The target is a bacterial DUF3223 domain-containing protein.

Target sequence: MARGRPVILKTRSFDKKGDASKYFAEMLNRYRPGETVSEEDALDLASLLERHPESVEKIGDGIHHFEVQAADYATQCFRVVRLDGTWDKFSYHTCISTEPALVD

Starting nanobody, numbered sequentially rather than by an antibody scheme: EVQLVESGGGLVQPGGSLRLSCAASGFTISSYSMSWVRQAPGKGLEWIGTINRIGMIYYNPSLKSLVTISRDNSKNTLYLQMNSLRAEDTATYYCAASTGIVGVRSISYLEYWGQGTTVTVSS

Predicted starting complex, target first:
């Protein structure tokens, strides 16, 4: 099985996808819906969001900050808040599962 | 207090290369999103690219193959490397900074600006 490939972000690296999933699940669970993600955590999220297949659309003209919002079934998810005040939600699972481009 | 000073402009032949520098004082460039912008004679401002606080770089897609942005945090200096220069690259080149957390992909949120350095691409 070719599972457990590393996840390499500019801010930190994980030996396998499961480690990254645990890290971001624990990060998310430190917040309640409506809360703003700390500056330190935001750096990790920005690096992660660049992996998203829709990263260009989600980032737009730039990232101001991140928040946590309520989701279905009493769960929660991250949202990116853009410089123009608009926002979009995203799944950290999608960011982790997506392989970065082979340009490097 | 806050200053951005571009340098390295001048006359260059078509096909040539040039590296511009932007020296910052009064703030630490690694705490800001830093951008390069240019303005050709008689034209509007054109965003070139931005390097954010964590080192991720965004380029204008039309310029991506011609330019490279970097920074040296120890010298508090931002760089723009330009290659394969053409007459249409003649412009005044500015560096600028934004207070945004991650970065800026347009000129709309640029808060601090340098005075510019002029690049002329001519035979």
């Amino acid at each position: 099985m070719a599972r457990g490939r590393p996840v390499i972000l500019k801010t930190r690296s994980f030996d396998k996808k499961g480690d990254a999933s645990k890290y971001f699940a624990e990060m998310l669970n430190r917040y309640r819906p409506g809360e703003t993600v700390s500056e330190e955590d935001a750096l990790d999220l920005a690096s992660l969001l660049e992996r998203h297949p829709e990263s260009v659309e989600k980032i737009g003209d730039g990232i101001h900050h991140f928040e946590v919002q309520a989701a279905d079934y009493a769960t929660q998810c991250f949202r990116v808040v853009r410089l123009d005040g608009t926002w979009d939600k995203f799944s950290y699972h999608t960011c982790i599962s997506t392989e970065p481009a082979l340009v490097d | 207090e806050v200053q951005l000073v571009e340098s390295g402009g001048g006359l260059v032949q078509p096909g040539g290369s040039l590296r511009l520098s932007c020296a910052a004082s009064g703030f630490t460039i690694s705490s800001y999103s830093m951008s390069w912008v240019r303005q050709a004679p008689g034209k509007g401002l054109e965003w070139i690219g931005t390097i954010n606080r964590i080192g991720m770089i965004y380029y204008n897609p039309s310029l991506k193959s011609l330019v490279t942005i970097s920074r040296d945090n120890s010298k508090n200096t931002l760089y723009l490397q330009m290659n394969s220069l053409r007459a249409e690259d003649t412009a005044t080149y500015y560096c600028a900074a934004s207070t945004g957390i991650v970065g800026v992909r347009s000129i709309s949120y640029l808060e601090y600006w340098g005075q510019g350095t002029t690049v002329t691409v001519s035979s």

Nothing here was measured: every structure and outcome is a prediction.

## Mutant 1: V104N

V104N, in the binder's CDR3, ranked worse than the starting design. Val104 had rested against target Leu83, and the asparagine mutant could not be placed reliably on the target. Losing a nonpolar contact may have mattered in this background, but no dependable structure confirmed it.

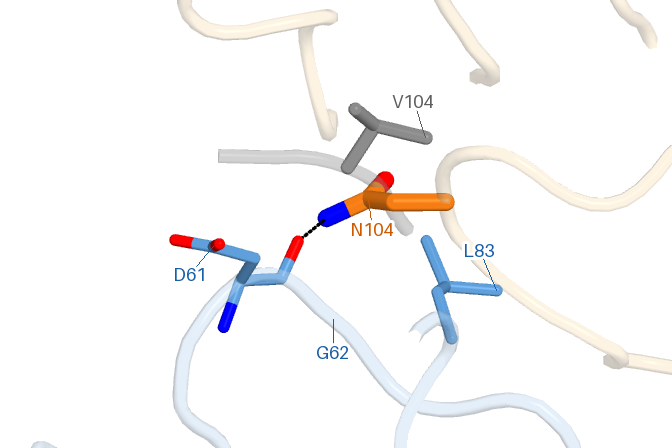
V104N near target Asp61, Gly62 and Leu83, with the old side chain gray, the new one orange and target residues blue. Dashes in these pictures mark polar contacts in a single prediction; the discussion ignores those that don't recur across predictions.

## Mutant 2: I101F

Computed binding went down with I101F, also in CDR3 of the starting design. Ile101 had only grazed target Ile63 and His64. The mutant's binding mode was uncertain, so a poor fit for the larger, rigid ring is only a possible explanation.

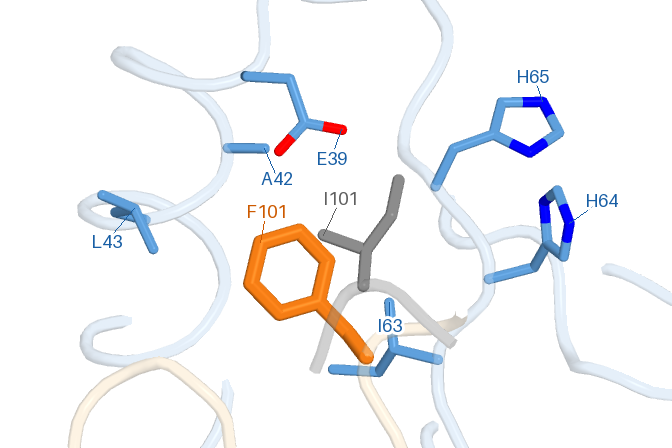
I101F with target Glu39, Ala42, Leu43, Ile63, His64 and His65.

## Mutant 3: R53L

The CDR2 mutant R53L underperformed the starting design in silico. Arg53 had formed a salt bridge with target Glu39, which uncharged leucine cannot replace. No reliable arrangement of the complex emerged, suggesting that the charge pair helped anchor CDR2.

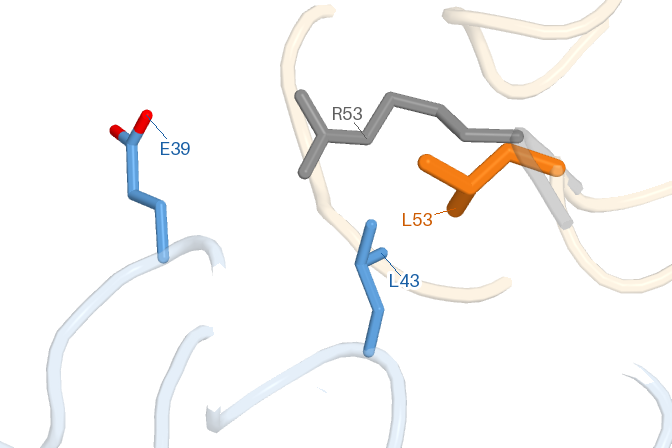
R53L beside target Glu39 and Leu43.

## Mutant 4: M56W

With M56W in CDR2, the modelled interface deteriorated relative to the start. Met56 had lain against target Lys10, Ala46, Ser47 and Glu50. Tryptophan may have been too bulky for a site occupied by a flexible chain, although the mutant's placement was too uncertain to show this.

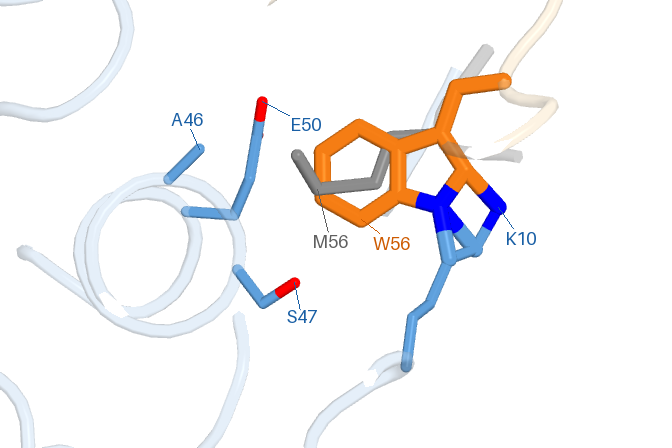
M56W among target Lys10, Ala46, Ser47 and Glu50.

## Mutant 5: R53I

Against the starting design, R53I ranked worse. Like leucine, isoleucine offers no charge to pair with target Glu39, and again the complex had no trustworthy geometry. Changing the shape of the hydrocarbon apparently did not compensate for the missing salt bridge.

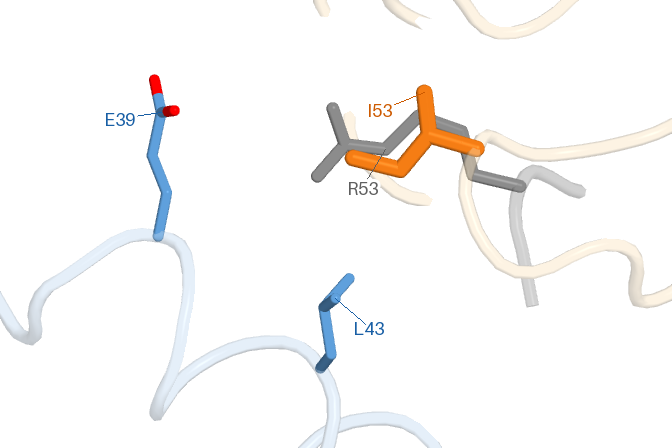
R53I with target Glu39 and Leu43.

## Mutant 6: R53H

R53H sent computed binding down from its starting level. Histidine is polar, but shorter than arginine and mostly neutral at physiological pH, so it was probably a poor partner for target Glu39. Its contacts could not be assigned with confidence, and the starting design remained the best so far.

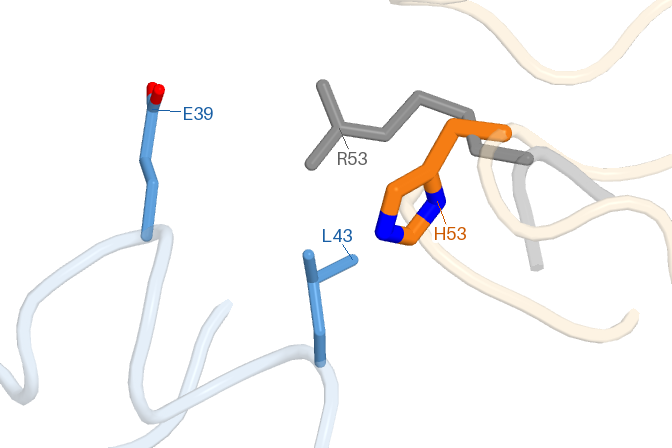
R53H next to target Glu39 and Leu43.

## Mutant 7: M56S

M56S outperformed the starting design in silico and became the best design so far. Methionine's broad contact with target Lys10, Ala46, Ser47 and Glu50 gave way to a hydrogen bond from Ser56 to Glu50. A small hydroxyl side chain plausibly suited this charged patch better.

In CDR3, Ile101 settled against target Ile63 and gained a backbone hydrogen bond with it, while binder Arg105 lost its salt bridge to target Glu50 and its contact with target Ile59. The benefit may therefore have included some rearrangement.

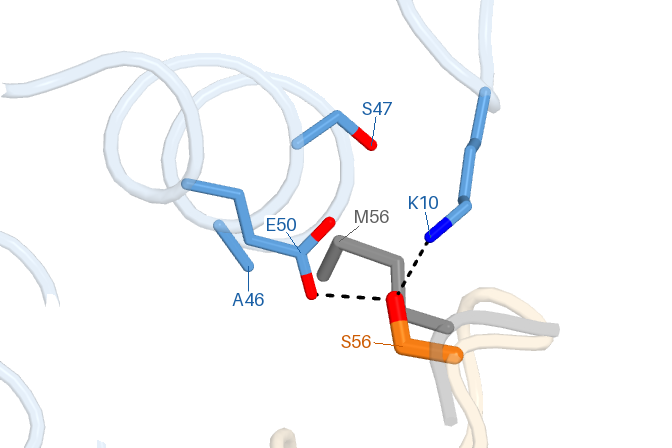
M56S among target Lys10, Ala46, Ser47 and Glu50.

## Mutant 8: S56L

Made on the M56S design, S56L ranked far worse. Leucine has no hydroxyl to sustain the hydrogen bond with target Glu50, a likely contributor to the loss. The mutant found no convincing position on the target, and serine was retained.

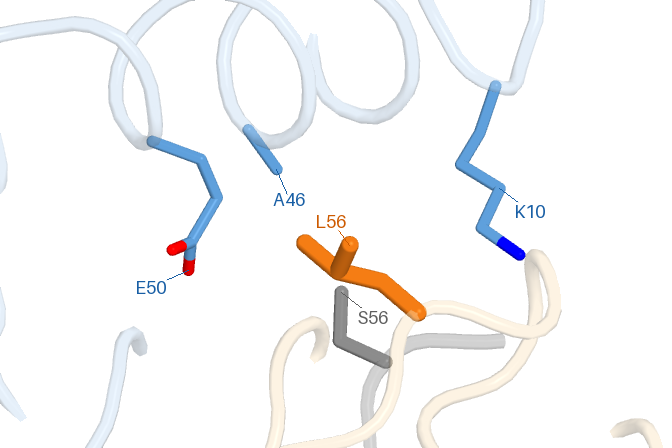
S56L near target Lys10, Ala46 and Glu50.

## Mutant 9: G100A

Adding G100A to CDR3 of the M56S design sent computed binding sharply up, and the mutation was kept. Gly100 had only brushed target Ile63, His64 and Leu83, whereas alanine nestled against Leu83. Binder Tyr109 gained a hydrogen bond to that leucine's backbone but lost contact with target Asp84, and binder Ile101 lost contact with target His64. The added methyl probably supplied useful nonpolar packing, and replacing glycine may also have steadied the loop.

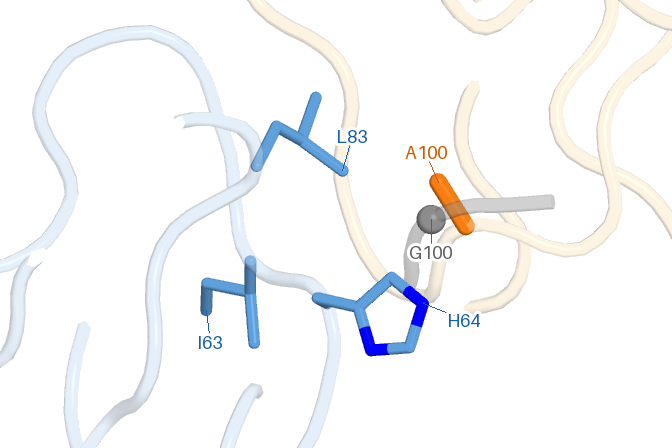
G100A with target Ile63, His64 and Leu83.

## Mutant 10: S56D

The modelled interface deteriorated greatly when S56D was made on the M56S/G100A design. In place of serine's hydrogen bond to target Glu50, aspartate touched target Lys10 and formed a salt bridge with it, but also brought negative charge close to Glu50. Binder Ile54 lost its contact with that glutamate. Repulsion and the missing hydrogen bond seem to have outweighed the new charge pair.

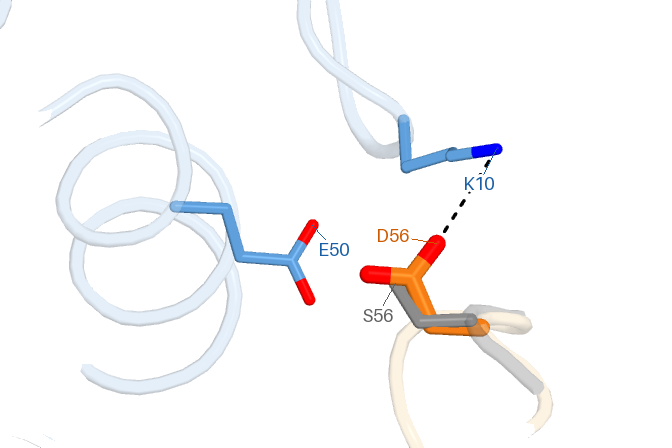
S56D beside target Lys10 and Glu50.

## Mutant 11: S56M

The reversion S56M ranked far worse than the M56S/G100A design. Methionine lay against target Lys10 and Glu50 without replacing serine's hydrogen bond. The predicted preference for serine thus held with either glycine or alanine at binder position 100.

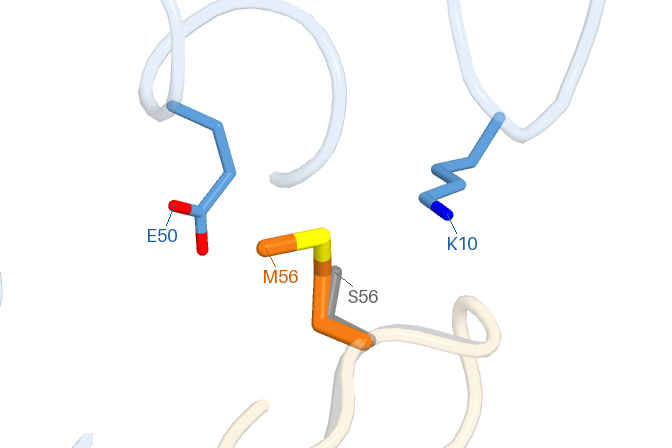
S56M with target Lys10 and Glu50.

## Mutant 12: S56L

On the M56S/G100A background, S56L underperformed in silico by a wide margin. Leucine contacted target Lys10 and Glu50, but the hydrogen bond to Glu50 disappeared, as did binder Ile54's contact with that residue. As with methionine, nonpolar bulk appeared a poor substitute for a small hydrogen-bond donor.

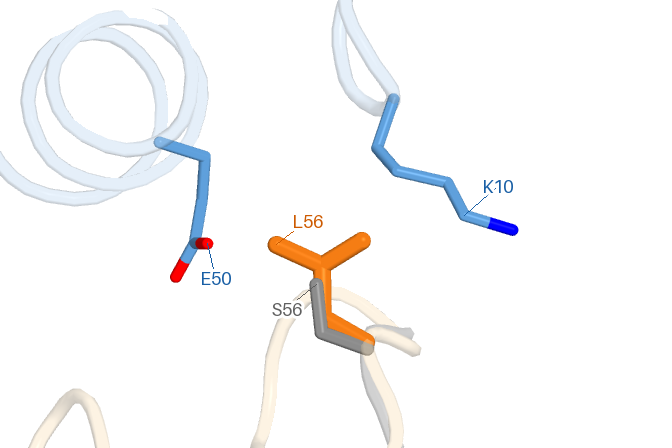
S56L next to target Lys10 and Glu50.

## Mutant 13: R53H

Computed binding went down steeply with R53H in the M56S/G100A design. Arg53 had both paired with target Glu39 and leaned on target Leu43, while the histidine mutant could not be positioned reliably. Arginine's charge and reach apparently still mattered despite the gains elsewhere.

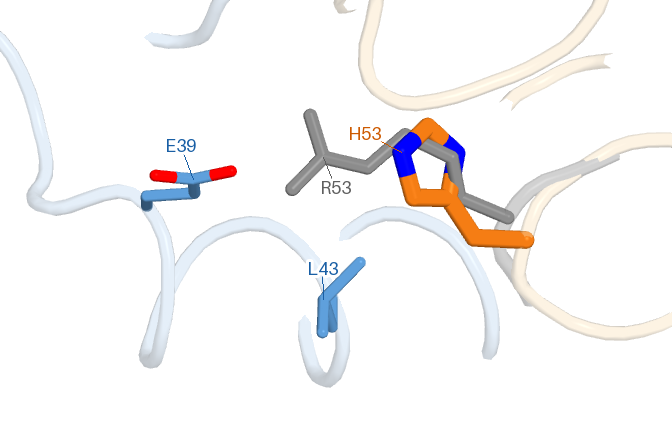
R53H near target Glu39 and Leu43.

## Mutant 14: V104N

V104N, added to the M56S/G100A design, improved the modelled interface and was carried forward. In this background Val104 had rested on target Asp61 and shared a backbone hydrogen bond with it. Asparagine kept the contact but bonded instead to the backbone of target Gly60.

Binder Arg105 also gained a hydrogen bond to the Gly60 backbone, binder Ser106 formed a backbone bond with Asp61, and binder Ile101 regained contact with target His64. Binder Ile54 lost its contact with target Glu50, and binder Tyr109 its bond to the target Leu83 backbone.

The same mutation had ranked worse in the starting design, where valine met Leu83. The intervening mutations may have shifted CDR3 so that a polar residue could use the target's exposed backbone.

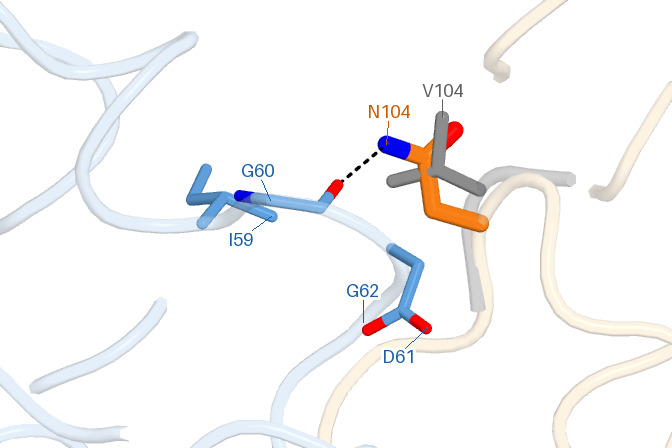
V104N along target Ile59, Gly60, Asp61 and Gly62.

## Mutant 15: R53L

R53L ranked worse than the best design so far, M56S/G100A/V104N. Leucine preserved the contact with target Leu43 but lost the salt bridge to target Glu39. Because the nonpolar contact survived, this comparison pointed to charge pairing as the missing contribution.

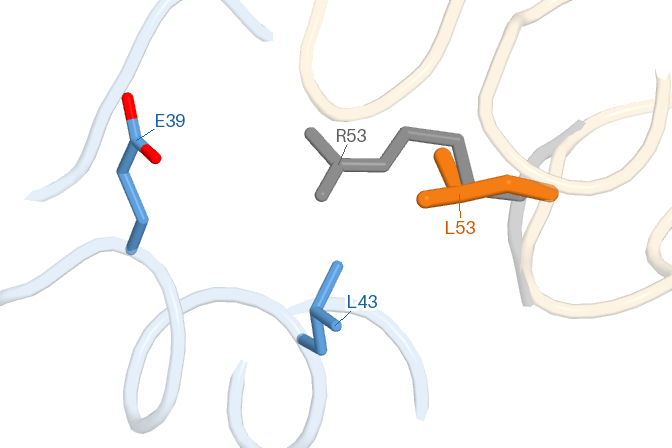
R53L with target Glu39 and Leu43.

## Mutant 16: Y109G

With Y109G in CDR3 of the triple mutant, the modelled interface deteriorated severely. Tyr109 had hydrogen-bonded to target His64 and lain against both His64 and Leu83, whereas glycine made no consistent target contact. Binder Ser56 gained a hydrogen bond to target Lys10, but binder Arg105 and Ser106 lost theirs to the backbones of target Gly60 and Asp61, respectively. Tyrosine may therefore have supported the neighbouring loop as well as making its own contacts.

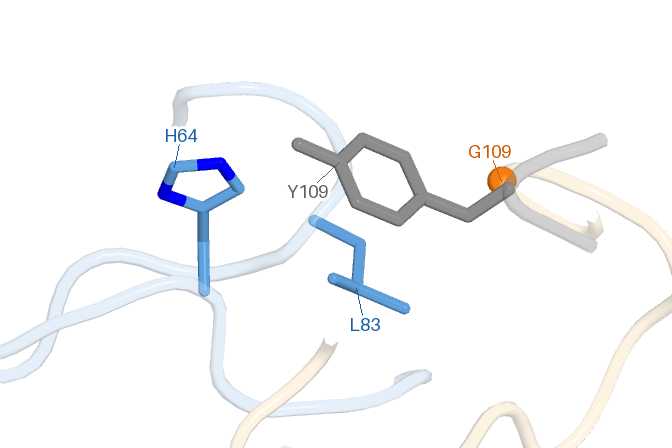
Y109G beside target His64 and Leu83.

## The final design and what the predictions favor

The best design overall carried M56S, G100A and V104N. It ranked far better than the start, with a confidently predicted interface.

Final sequence: EVQLVESGGGLVQPGGSLRLSCAASGFTISSYSMSWVRQAPGKGLEWIGTINRIGSIYYNPSLKSLVTISRDNSKNTLYLQMNSLRAEDTATYYCAASTAIVGNRSISYLEYWGQGTTVTVSS

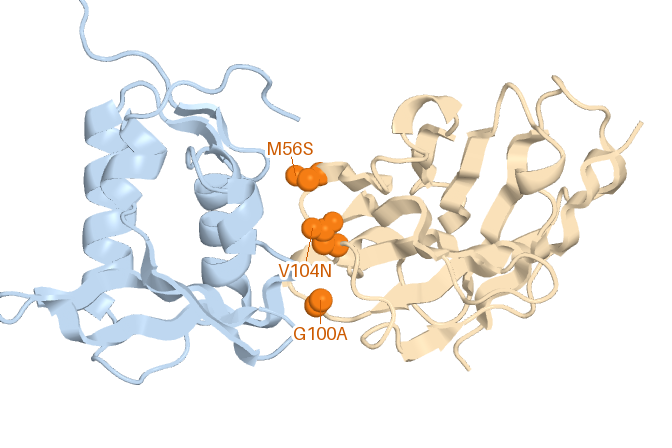
The final complex, with the target pale blue, the binder pale orange and side chains that differ from the start as orange spheres.

In CDR2, the predictions favor a long, positive side chain at position 53 to reach target Glu39 while touching Leu43. At 56 they favor a small, neutral hydrogen-bond donor, with serine joining binder Tyr58 in bonding to target Glu50. Binder Ile54 supplied nonpolar contact with target Thr11, Leu43, Ala46 and Ser47, though neither it nor Tyr58 was varied.

In CDR3, they favor alanine at 100 against target Leu83, isoleucine at 101 against target Ala42, Ile63 and His64, and tyrosine at 109 across His64 and Leu83. The target's backbone also carried the modelled interface: Ile63 bonded to binder Ile101 and Val102, Gly60 to binder Asn104 and Arg105, and Asp61 to binder Ser106. Asparagine at 104 helped only in the background containing Ser56 and Ala100, so a rejected mutation can merit retesting after the interface shifts.

The predictions argue against removing the positive charge at binder position 53, placing nonpolar bulk or negative charge at 56, introducing phenylalanine at 101, and stripping the side chain from 109.